Interviewer: A binder here has to cover an oily patch of protein surface while accommodating the charged side chains around it. The target is eukaryotic translation initiation factor 4E-1 from Schistocephalus solidus, and the design is a 76-residue minibinder.

Target: MSSQAVAHSDITYTAATAGPDDATAAVASGSPGTKARSTAAKTEGGKKKRKQHPLNSTWQFFINEIPEKKLDKDGQVIHDGHRIRSLGKCSTVEEFWEEFRPTAKPSNLENTEGFFLMREPFDPQWEKPEHSSGGRWRLRAERGAANYLWCELAMCAVGEKLQTLLDENNSIVGVGCSPRPSSIVIEIWTSNTDFESSDTSGFSAKLNELLPKSLYFKLVYYEKFADKAKGK

Starting binder: MLTKEQVKKKKVNRTRRILLENLKKVYPDISEEELAEAAAEIEEILEDFFSEYLDEVAEEFGAEKIFALDAGEDLN

Predicted complex (target, then binder):
Amino acid sequence: MSSQAVAHSDITYTAATAGPDDATAAVASGSPGTKARSTAAKTEGGKKKRKQHPLNSTWQFFINEIPEKKLDKDGQVIHDGHRIRSLGKCSTVEEFWEEFRPTAKPSNLENTEGFFLMREPFDPQWEKPEHSSGGRWRLRAERGAANYLWCELAMCAVGEKLQTLLDENNSIVGVGCSPRPSSIVIEIWTSNTDFESSDTSGFSAKLNELLPKSLYFKLVYYEKFADKAKGK
Amino acid sequence: MLTKEQVKKKKVNRTRRILLENLKKVYPDISEEELAEAAAEIEEILEDFFSEYLDEVAEEFGAEKIFALDAGEDLN
Repeated sequence: MSSQAVAHSDITYTAATAGPDDATAAVASGSPGTKARSTAAKTEGGKKKRKQHPLNSTWQFFINEIPEKKLDKDGQVIHDGHRIRSLGKCSTVEEFWEEFRPTAKPSNLENTEGFFLMREPFDPQWEKPEHSSGGRWRLRAERGAANYLWCELAMCAVGEKLQTLLDENNSIVGVGCSPRPSSIVIEIWTSNTDFESSDTSGFSAKLNELLPKSLYFKLVYYEKFADKAKGK
Repeated sequence: MLTKEQVKKKKVNRTRRILLENLKKVYPDISEEELAEAAAEIEEILEDFFSEYLDEVAEEFGAEKIFALDAGEDLN
């Protein structure tokens, strides 16, 4: 029973706590000692302290999670597989860091769960038609580096630094980070599979030059979604 | 061997550069003064984030391991 994952509730943690204490009227204004702050919050639109710095695209975070397990009449776990749930969107540098925080620790996820960051309007369901021309790199890294790598990967995605690894007719669709018992799986999704020779070593070399030192992952393979849809 | 403050500064500088280069693409006509203001605002956000984040990561991954990885980093 993955009650630890449910008990971790890192992902639902912030949402769940909103329920008990939330006088909804007490929205973020809502610490008891800060009701006076609520009245001042309306000057938030005042003048120029709010110039936000746009990203090139809107990105959306997702979690691929194991739902709360239920028991049948014999006490056996009914496992319904995974559920992809949308988290926050970001269109600015400020929003990116705000929405990143709930995903900052993939190390707390149950094995086989994952965080994803997708360029709008994509979601991380490879079976959908919008992915049919694309695919994903899958790489493995030391499990202990998961949180570090996820932050680097997410930042390089929204900053379009990963995009520099592709030619102009291809784009980064999204990135993912999924823990395993002894490693972490990194995914980098692309809009098409038209690489120069689909050269795994060439992509790996470019990625290692982009990211902080190569000692924390190795390249596993590239997976074309069209091939998966045909049954391999 | 870099200190935690030096690692933080390296990560802040790297992230700031990536985001500013991207901002120039969004606003091709951005003035030097506007860019400098954006750089300062972005740096403040990054300083706040990485100050908290690096302490958490060091607890889980190991400070010496993270600092050794970044010590060999060439910032591009």

How do they meet?

Designer: All structures and effects here are computed, with no lab measurement behind them. The binder's first two helices cover target residues including H53, W97 and M155, while its third reaches target Y148. Each variant is compared with the parent, the best design so far. Replacements are always in the binder.

Interviewer: What happens to binding if we go with I18Q and N22L?

Designer: It's predicted to get much weaker. In the parent's first helix, I18 rests against target M155, G159 and K161, and N22 against G159. The variant has no reliable placement. Polar glutamine may suit that patch poorly, but leucine could also be responsible.

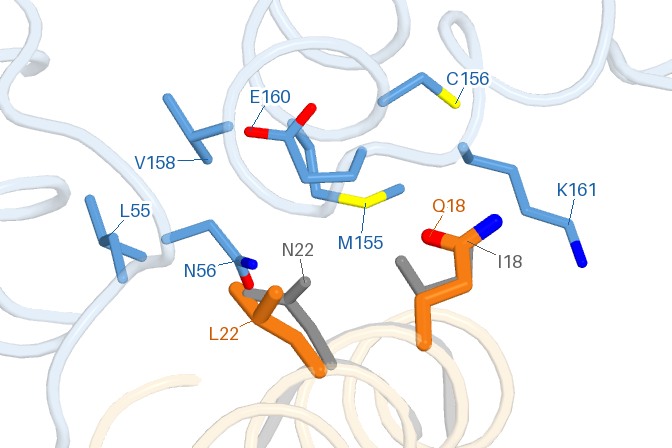
I18Q and N22L laid onto the parent's pose near target M155 and K161, with old side chains gray, new ones orange and target residues blue. Each close-up shows one of several predicted models, with close polar atoms joined by dashes; only those that persist from model to model count as bonds in the text.

Interviewer: Briefly, how do I42A and E52Q change binding?

Designer: They erode predicted binding severely, leaving the pose uncertain. Both lie in the second helix, where I42 touches target H53 and E52 forms a salt bridge with target R101. The pair removes bulk and charge together, so either loss could matter.

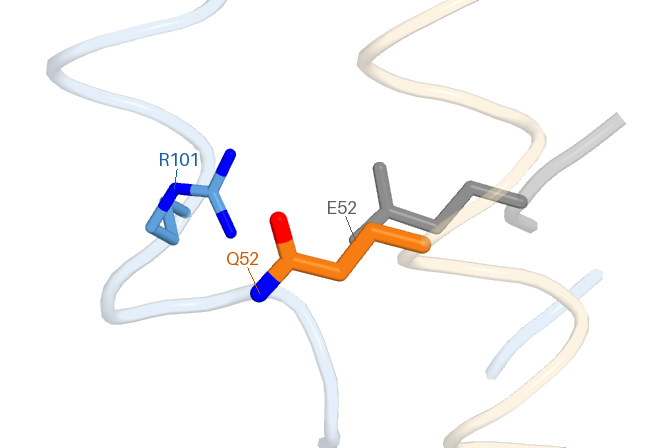
E52Q beside target R101.

Interviewer: Is binding worse or better with N22I and F49L?

Designer: Far worse, in the prediction, with no dependable pose. The parent's F49 nestles among target W97, F100, R101 and C151, a space leucine may underfill. But N22I also puts a branched side chain beside target G159, and I can't separate the effects.

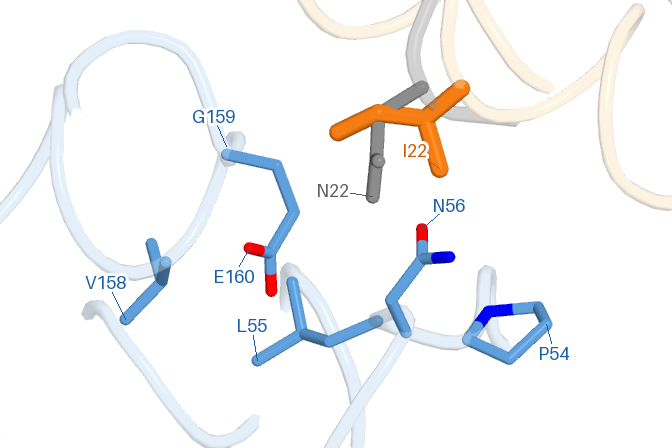
N22I laid onto the parent's pose near target N56 and G159.

Interviewer: Is the effect of I18L and F61M on affinity positive, negative or null?

Designer: Strongly negative, as modelled, and the binder finds no convincing position. Both sites stay hydrophobic but change shape: I18 beside target M155, and F61, late in the second helix, against target E142, G144 and A145. Oiliness alone seems insufficient at one or both.

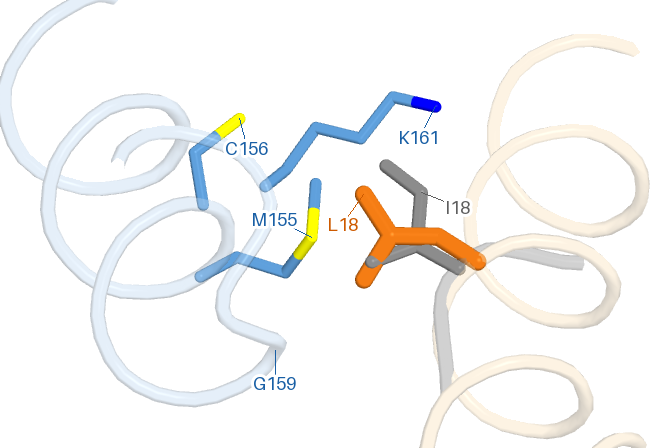
I18L laid onto the parent's pose near target M155, G159 and K161.

Interviewer: What happens if we go with I45Y?

Designer: Predicted binding drops sharply. I45, in the second helix, lies against target E94 and W97. Tyrosine keeps E94 but trades W97 for target R50, suggesting that the ring doesn't fit where isoleucine does. Elsewhere, I18 loses target M155, and K11 its hydrogen bond to target Y148.

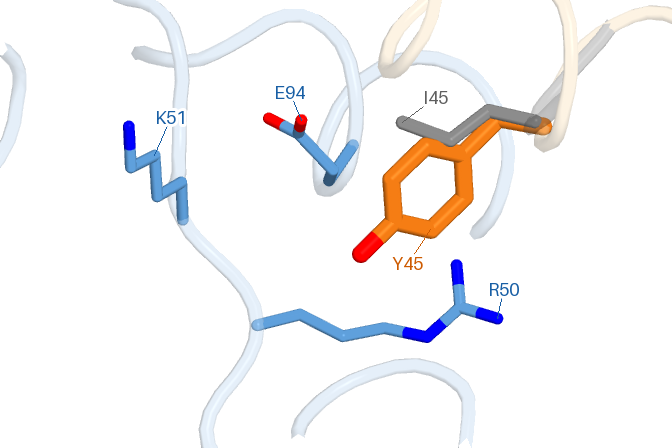
I45Y near target R50, K51 and E94, with the parent laid onto the new pose.

Interviewer: How do Y53L and L69V change binding?

Designer: They erode it, according to the prediction. Y53, in the second helix, hydrogen-bonds to the backbone of target N147 and Y148. Leucine has no hydroxyl and keeps only the contact with target C151. In the third helix, the shorter valine gives up target L215 and just grazes S214. Either loss is a plausible cause.

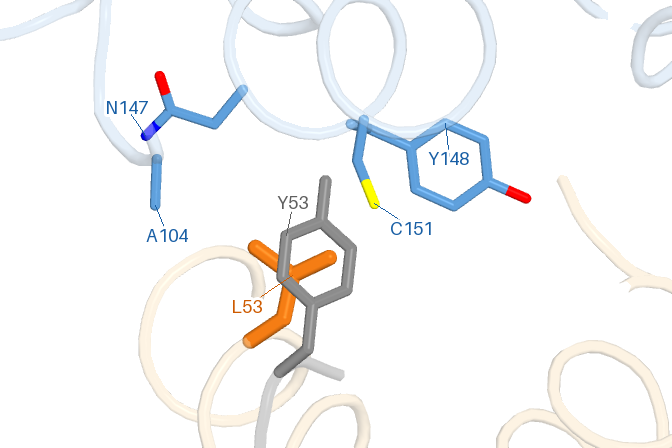
Y53L among target A104, N147, Y148 and C151.

Interviewer: Is binding worse or better with F49K and L69W?

Designer: Worse, as computed. Of F49's target partners, lysine retains only W97. Tryptophan exchanges target L215 for A145, Y148 and S214, and F50 and Y53 gain contacts while I18 loses target M155. I suspect the gains can't offset putting a charge among aromatic rings, though neither replacement is isolated.

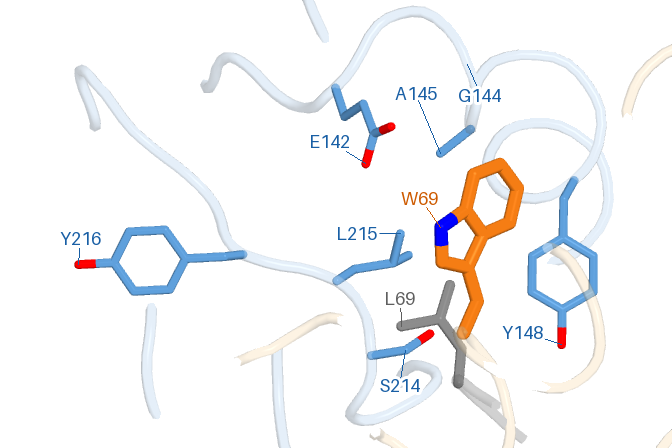
L69W near target A145, Y148, S214 and L215.

Interviewer: Are I42S and D70K positive, negative or null for affinity?

Designer: The predicted effect is strongly negative, with no trustworthy pose. Serine offers target H53 less surface than isoleucine does. In the third helix, D70 hydrogen-bonds to target Y148, and lysine can't accept that bond. Both may contribute.

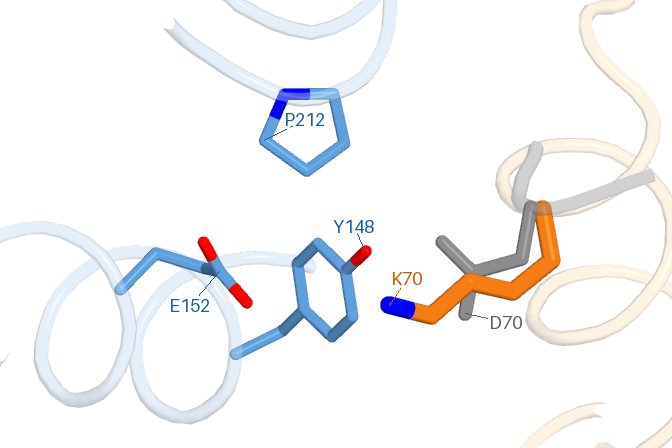
D70K laid onto the parent's pose near target Y148, E152 and P212.

Interviewer: What happens to binding with Y27F?

Designer: Nothing really; the prediction is roughly unchanged. In the loop after the first helix, either ring leans on target P54, so the hydroxyl looks dispensable. K11's hydrogen bond to target Y148 also disappears at little apparent cost. The parent stays.

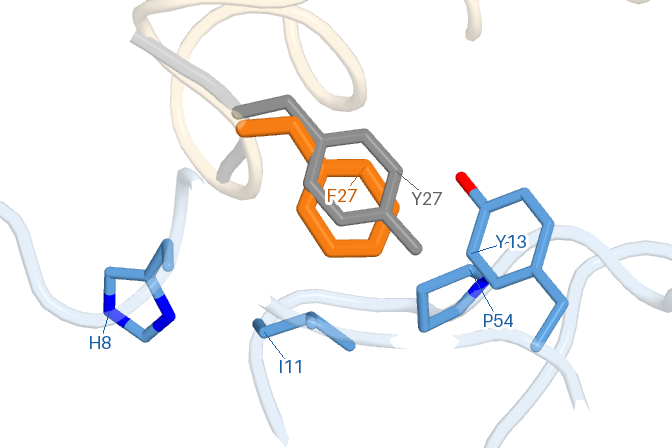
Y27F near target Y13 and P54.

Interviewer: How do I42V and E60S change binding?

Designer: They reduce predicted binding. Valine still reaches target H53. E60, in the second helix, pairs with target K105 and hydrogen-bonds to S107 and N147, whereas serine keeps only N147. The lost salt bridge is a likely cost, though the smaller valine may share the blame.

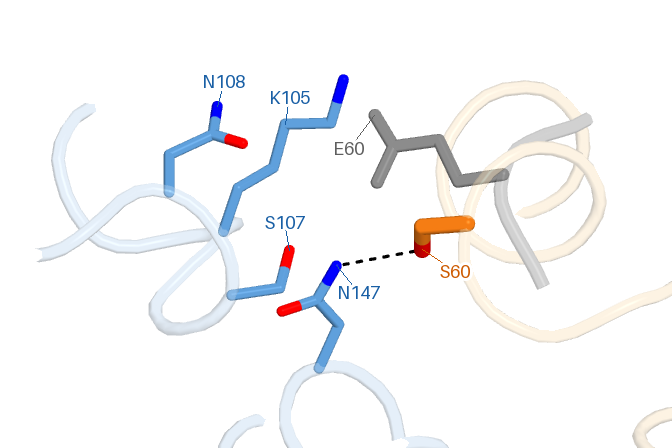
E60S near target K105, S107 and N147.

Interviewer: Is binding worse or better with I18L alone?

Designer: Much worse in the prediction, again without a reliable pose. So this replacement could account for the earlier result with F61M. Leucine only moves isoleucine's branch point, which suggests that the surface at target M155, G159 and K161 is sensitive to shape.

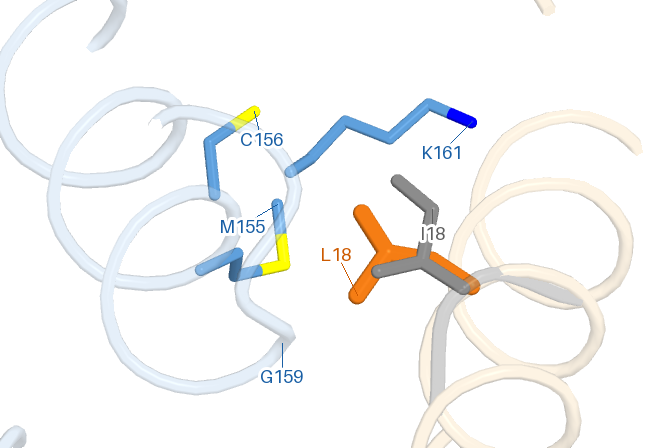
I18L near target M155, C156, G159 and K161.

Interviewer: Is the effect of I18Y and N22V positive, negative or null?

Designer: Roughly null for predicted affinity, so the parent stays. The binder shifts: tyrosine meets target C156 and K161, and valine meets target L55, N56, G159 and E160. F50 picks up target M155, and E44 pairs with target R50. Isoleucine is therefore replaceable in this combination, perhaps because the new pose compensates.

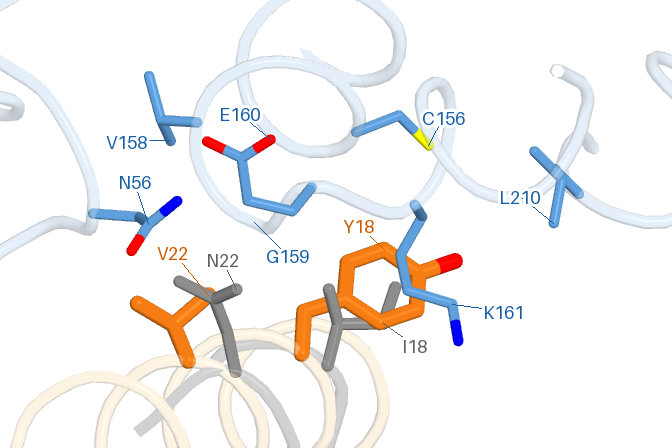
I18Y and N22V near target N56, C156, G159 and K161.

Interviewer: What happens if we go with V57L and E73D?

Designer: Predicted binding improves, and this becomes the parent. V57, in the second helix, only brushes target N147 and Y148, while the longer leucine settles against N147. In the tail, E73 skims target L211, P212 and K213, and aspartate holds no lasting contact. F50 gains target W97, and L69 gains target A145 and a backbone hydrogen bond to S214. Closer packing may explain it, but the credit belongs to the pair.

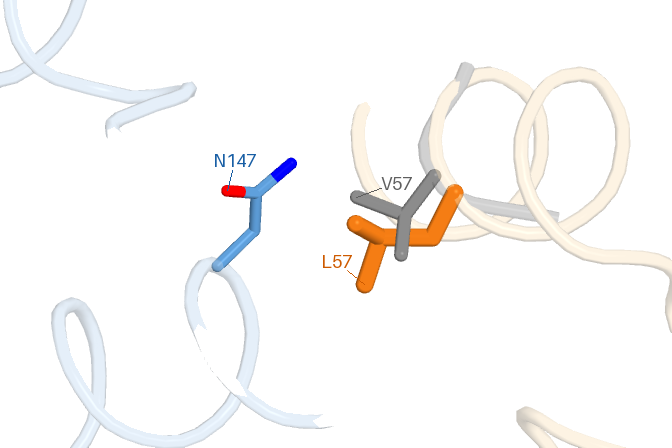
V57L beside target N147, with the previous parent laid onto the new pose.

Interviewer: How does K11R change binding?

Designer: It boosts predicted binding and is carried forward. This parent's K11, in the first helix, touches target Y148 and forms a salt bridge with E152. Arginine keeps both and adds a hydrogen bond to Y148. Its broad, flat charged group probably suits neighboring aromatic and acidic partners.

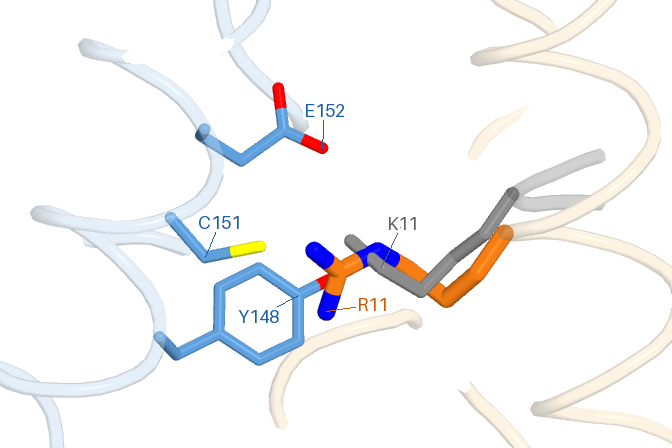
K11R near target Y148, C151 and E152.

Interviewer: Is binding worse or better with K25E and I42F?

Designer: Better, as modelled, so both enter the parent. Position 25, in the first helix, has no stable target contact either way. Phenylalanine meets target H53 and V93, as isoleucine does, perhaps covering them more fully. A38 gains target H53, but L23 loses target P54 and E41 sits near the like-charged target E94. The contacts don't single out a cause.

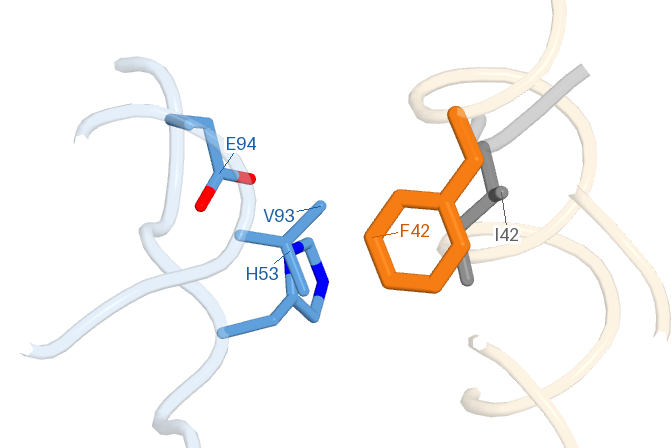
I42F near target H53, V93 and E94.

Interviewer: Are F42A and F49Y positive, negative or null for affinity?

Designer: Heavily negative in the prediction, with no settled pose. Alanine removes the ring from target H53 and V93, while tyrosine brings a hydroxyl to the largely nonpolar site at target W97 and F100. Either could be disruptive.

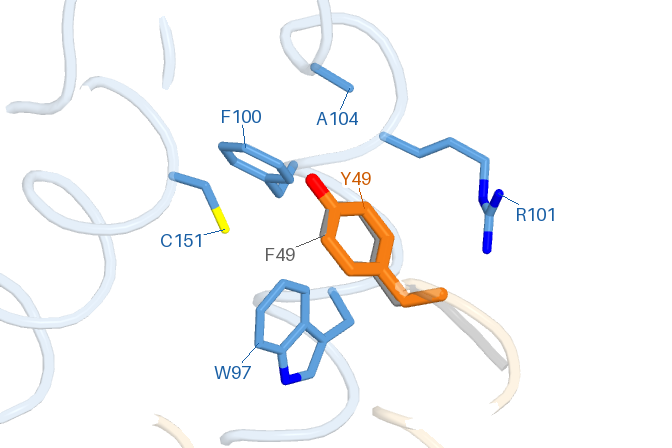
F49Y among target W97, F100, R101 and C151.

Interviewer: What happens to binding with F61A and K65Q?

Designer: It's expected to get weaker. F61 now lies against target R143 and G144, while K65, in the third helix, scarcely reaches target E142. Neither new side chain keeps a steady contact, and L69 loses target L215. The missing ring seems the larger loss, but that is an inference.

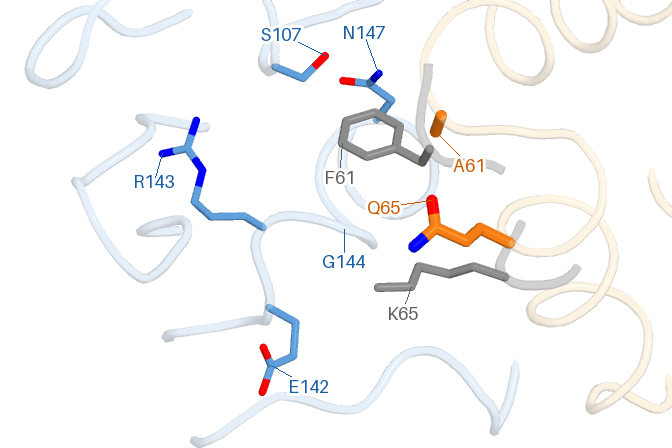
F61A and K65Q near target E142, R143 and G144.

Interviewer: How do R14L and K65R change binding?

Designer: They erode predicted binding greatly. R14, in the first helix, forms a salt bridge with target E152, hydrogen-bonds to the L210 backbone and touches P212. Leucine merely grazes E152. The pose shifts, and I18 loses target M155. R65 gains a salt bridge with target E142, which apparently can't make up for those losses.

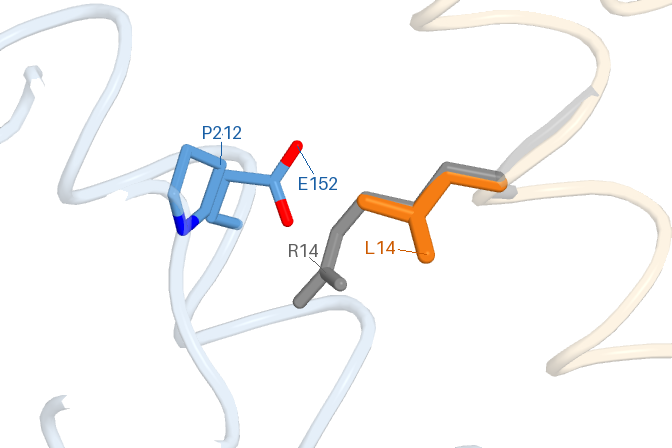
R14L near target E152 and P212, with the parent laid onto the new pose.

Interviewer: Which design comes out best overall?

Designer: The one carrying K11R, K25E, I42F, V57L and E73D. It has a confidently modelled interface and is predicted to bind far better than the start.

Final binder: MLTKEQVKKKRVNRTRRILLENLKEVYPDISEEELAEAAAEFEEILEDFFSEYLDELAEEFGAEKIFALDAGDDLN

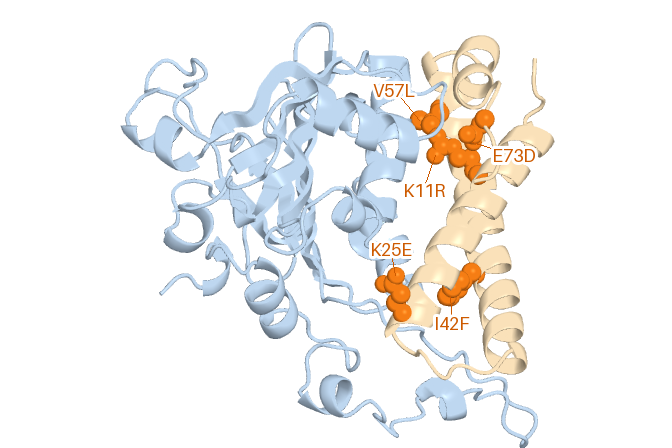
The final complex, with the target pale blue, the binder pale orange and side chains that differ from the start as orange spheres.

Interviewer: What does this target want from a binder?

Designer: The predictions favor a closely fitted hydrophobic core: I18 against target M155, I45 and F49 around target W97, and a large side chain such as F42 at target H53 and V93. Beyond it, they favor L57 beside target N147, F61 over target G144, and Y53 bonding to the target's backbone.

Around the edge, they favor R11 by target Y148, R14 paired with target E152, E52 with target R101, E60 with target K105, and D70 bonding to target Y148. Many of these preferences rest on paired replacements, so they are less certain individually.

The clearest things to avoid are leucine at binder position 18 and tyrosine at 45. Variants that shrink 42, replace F49 or strip the charge from 14 also fare poorly, while position 27 accepts either tyrosine or phenylalanine.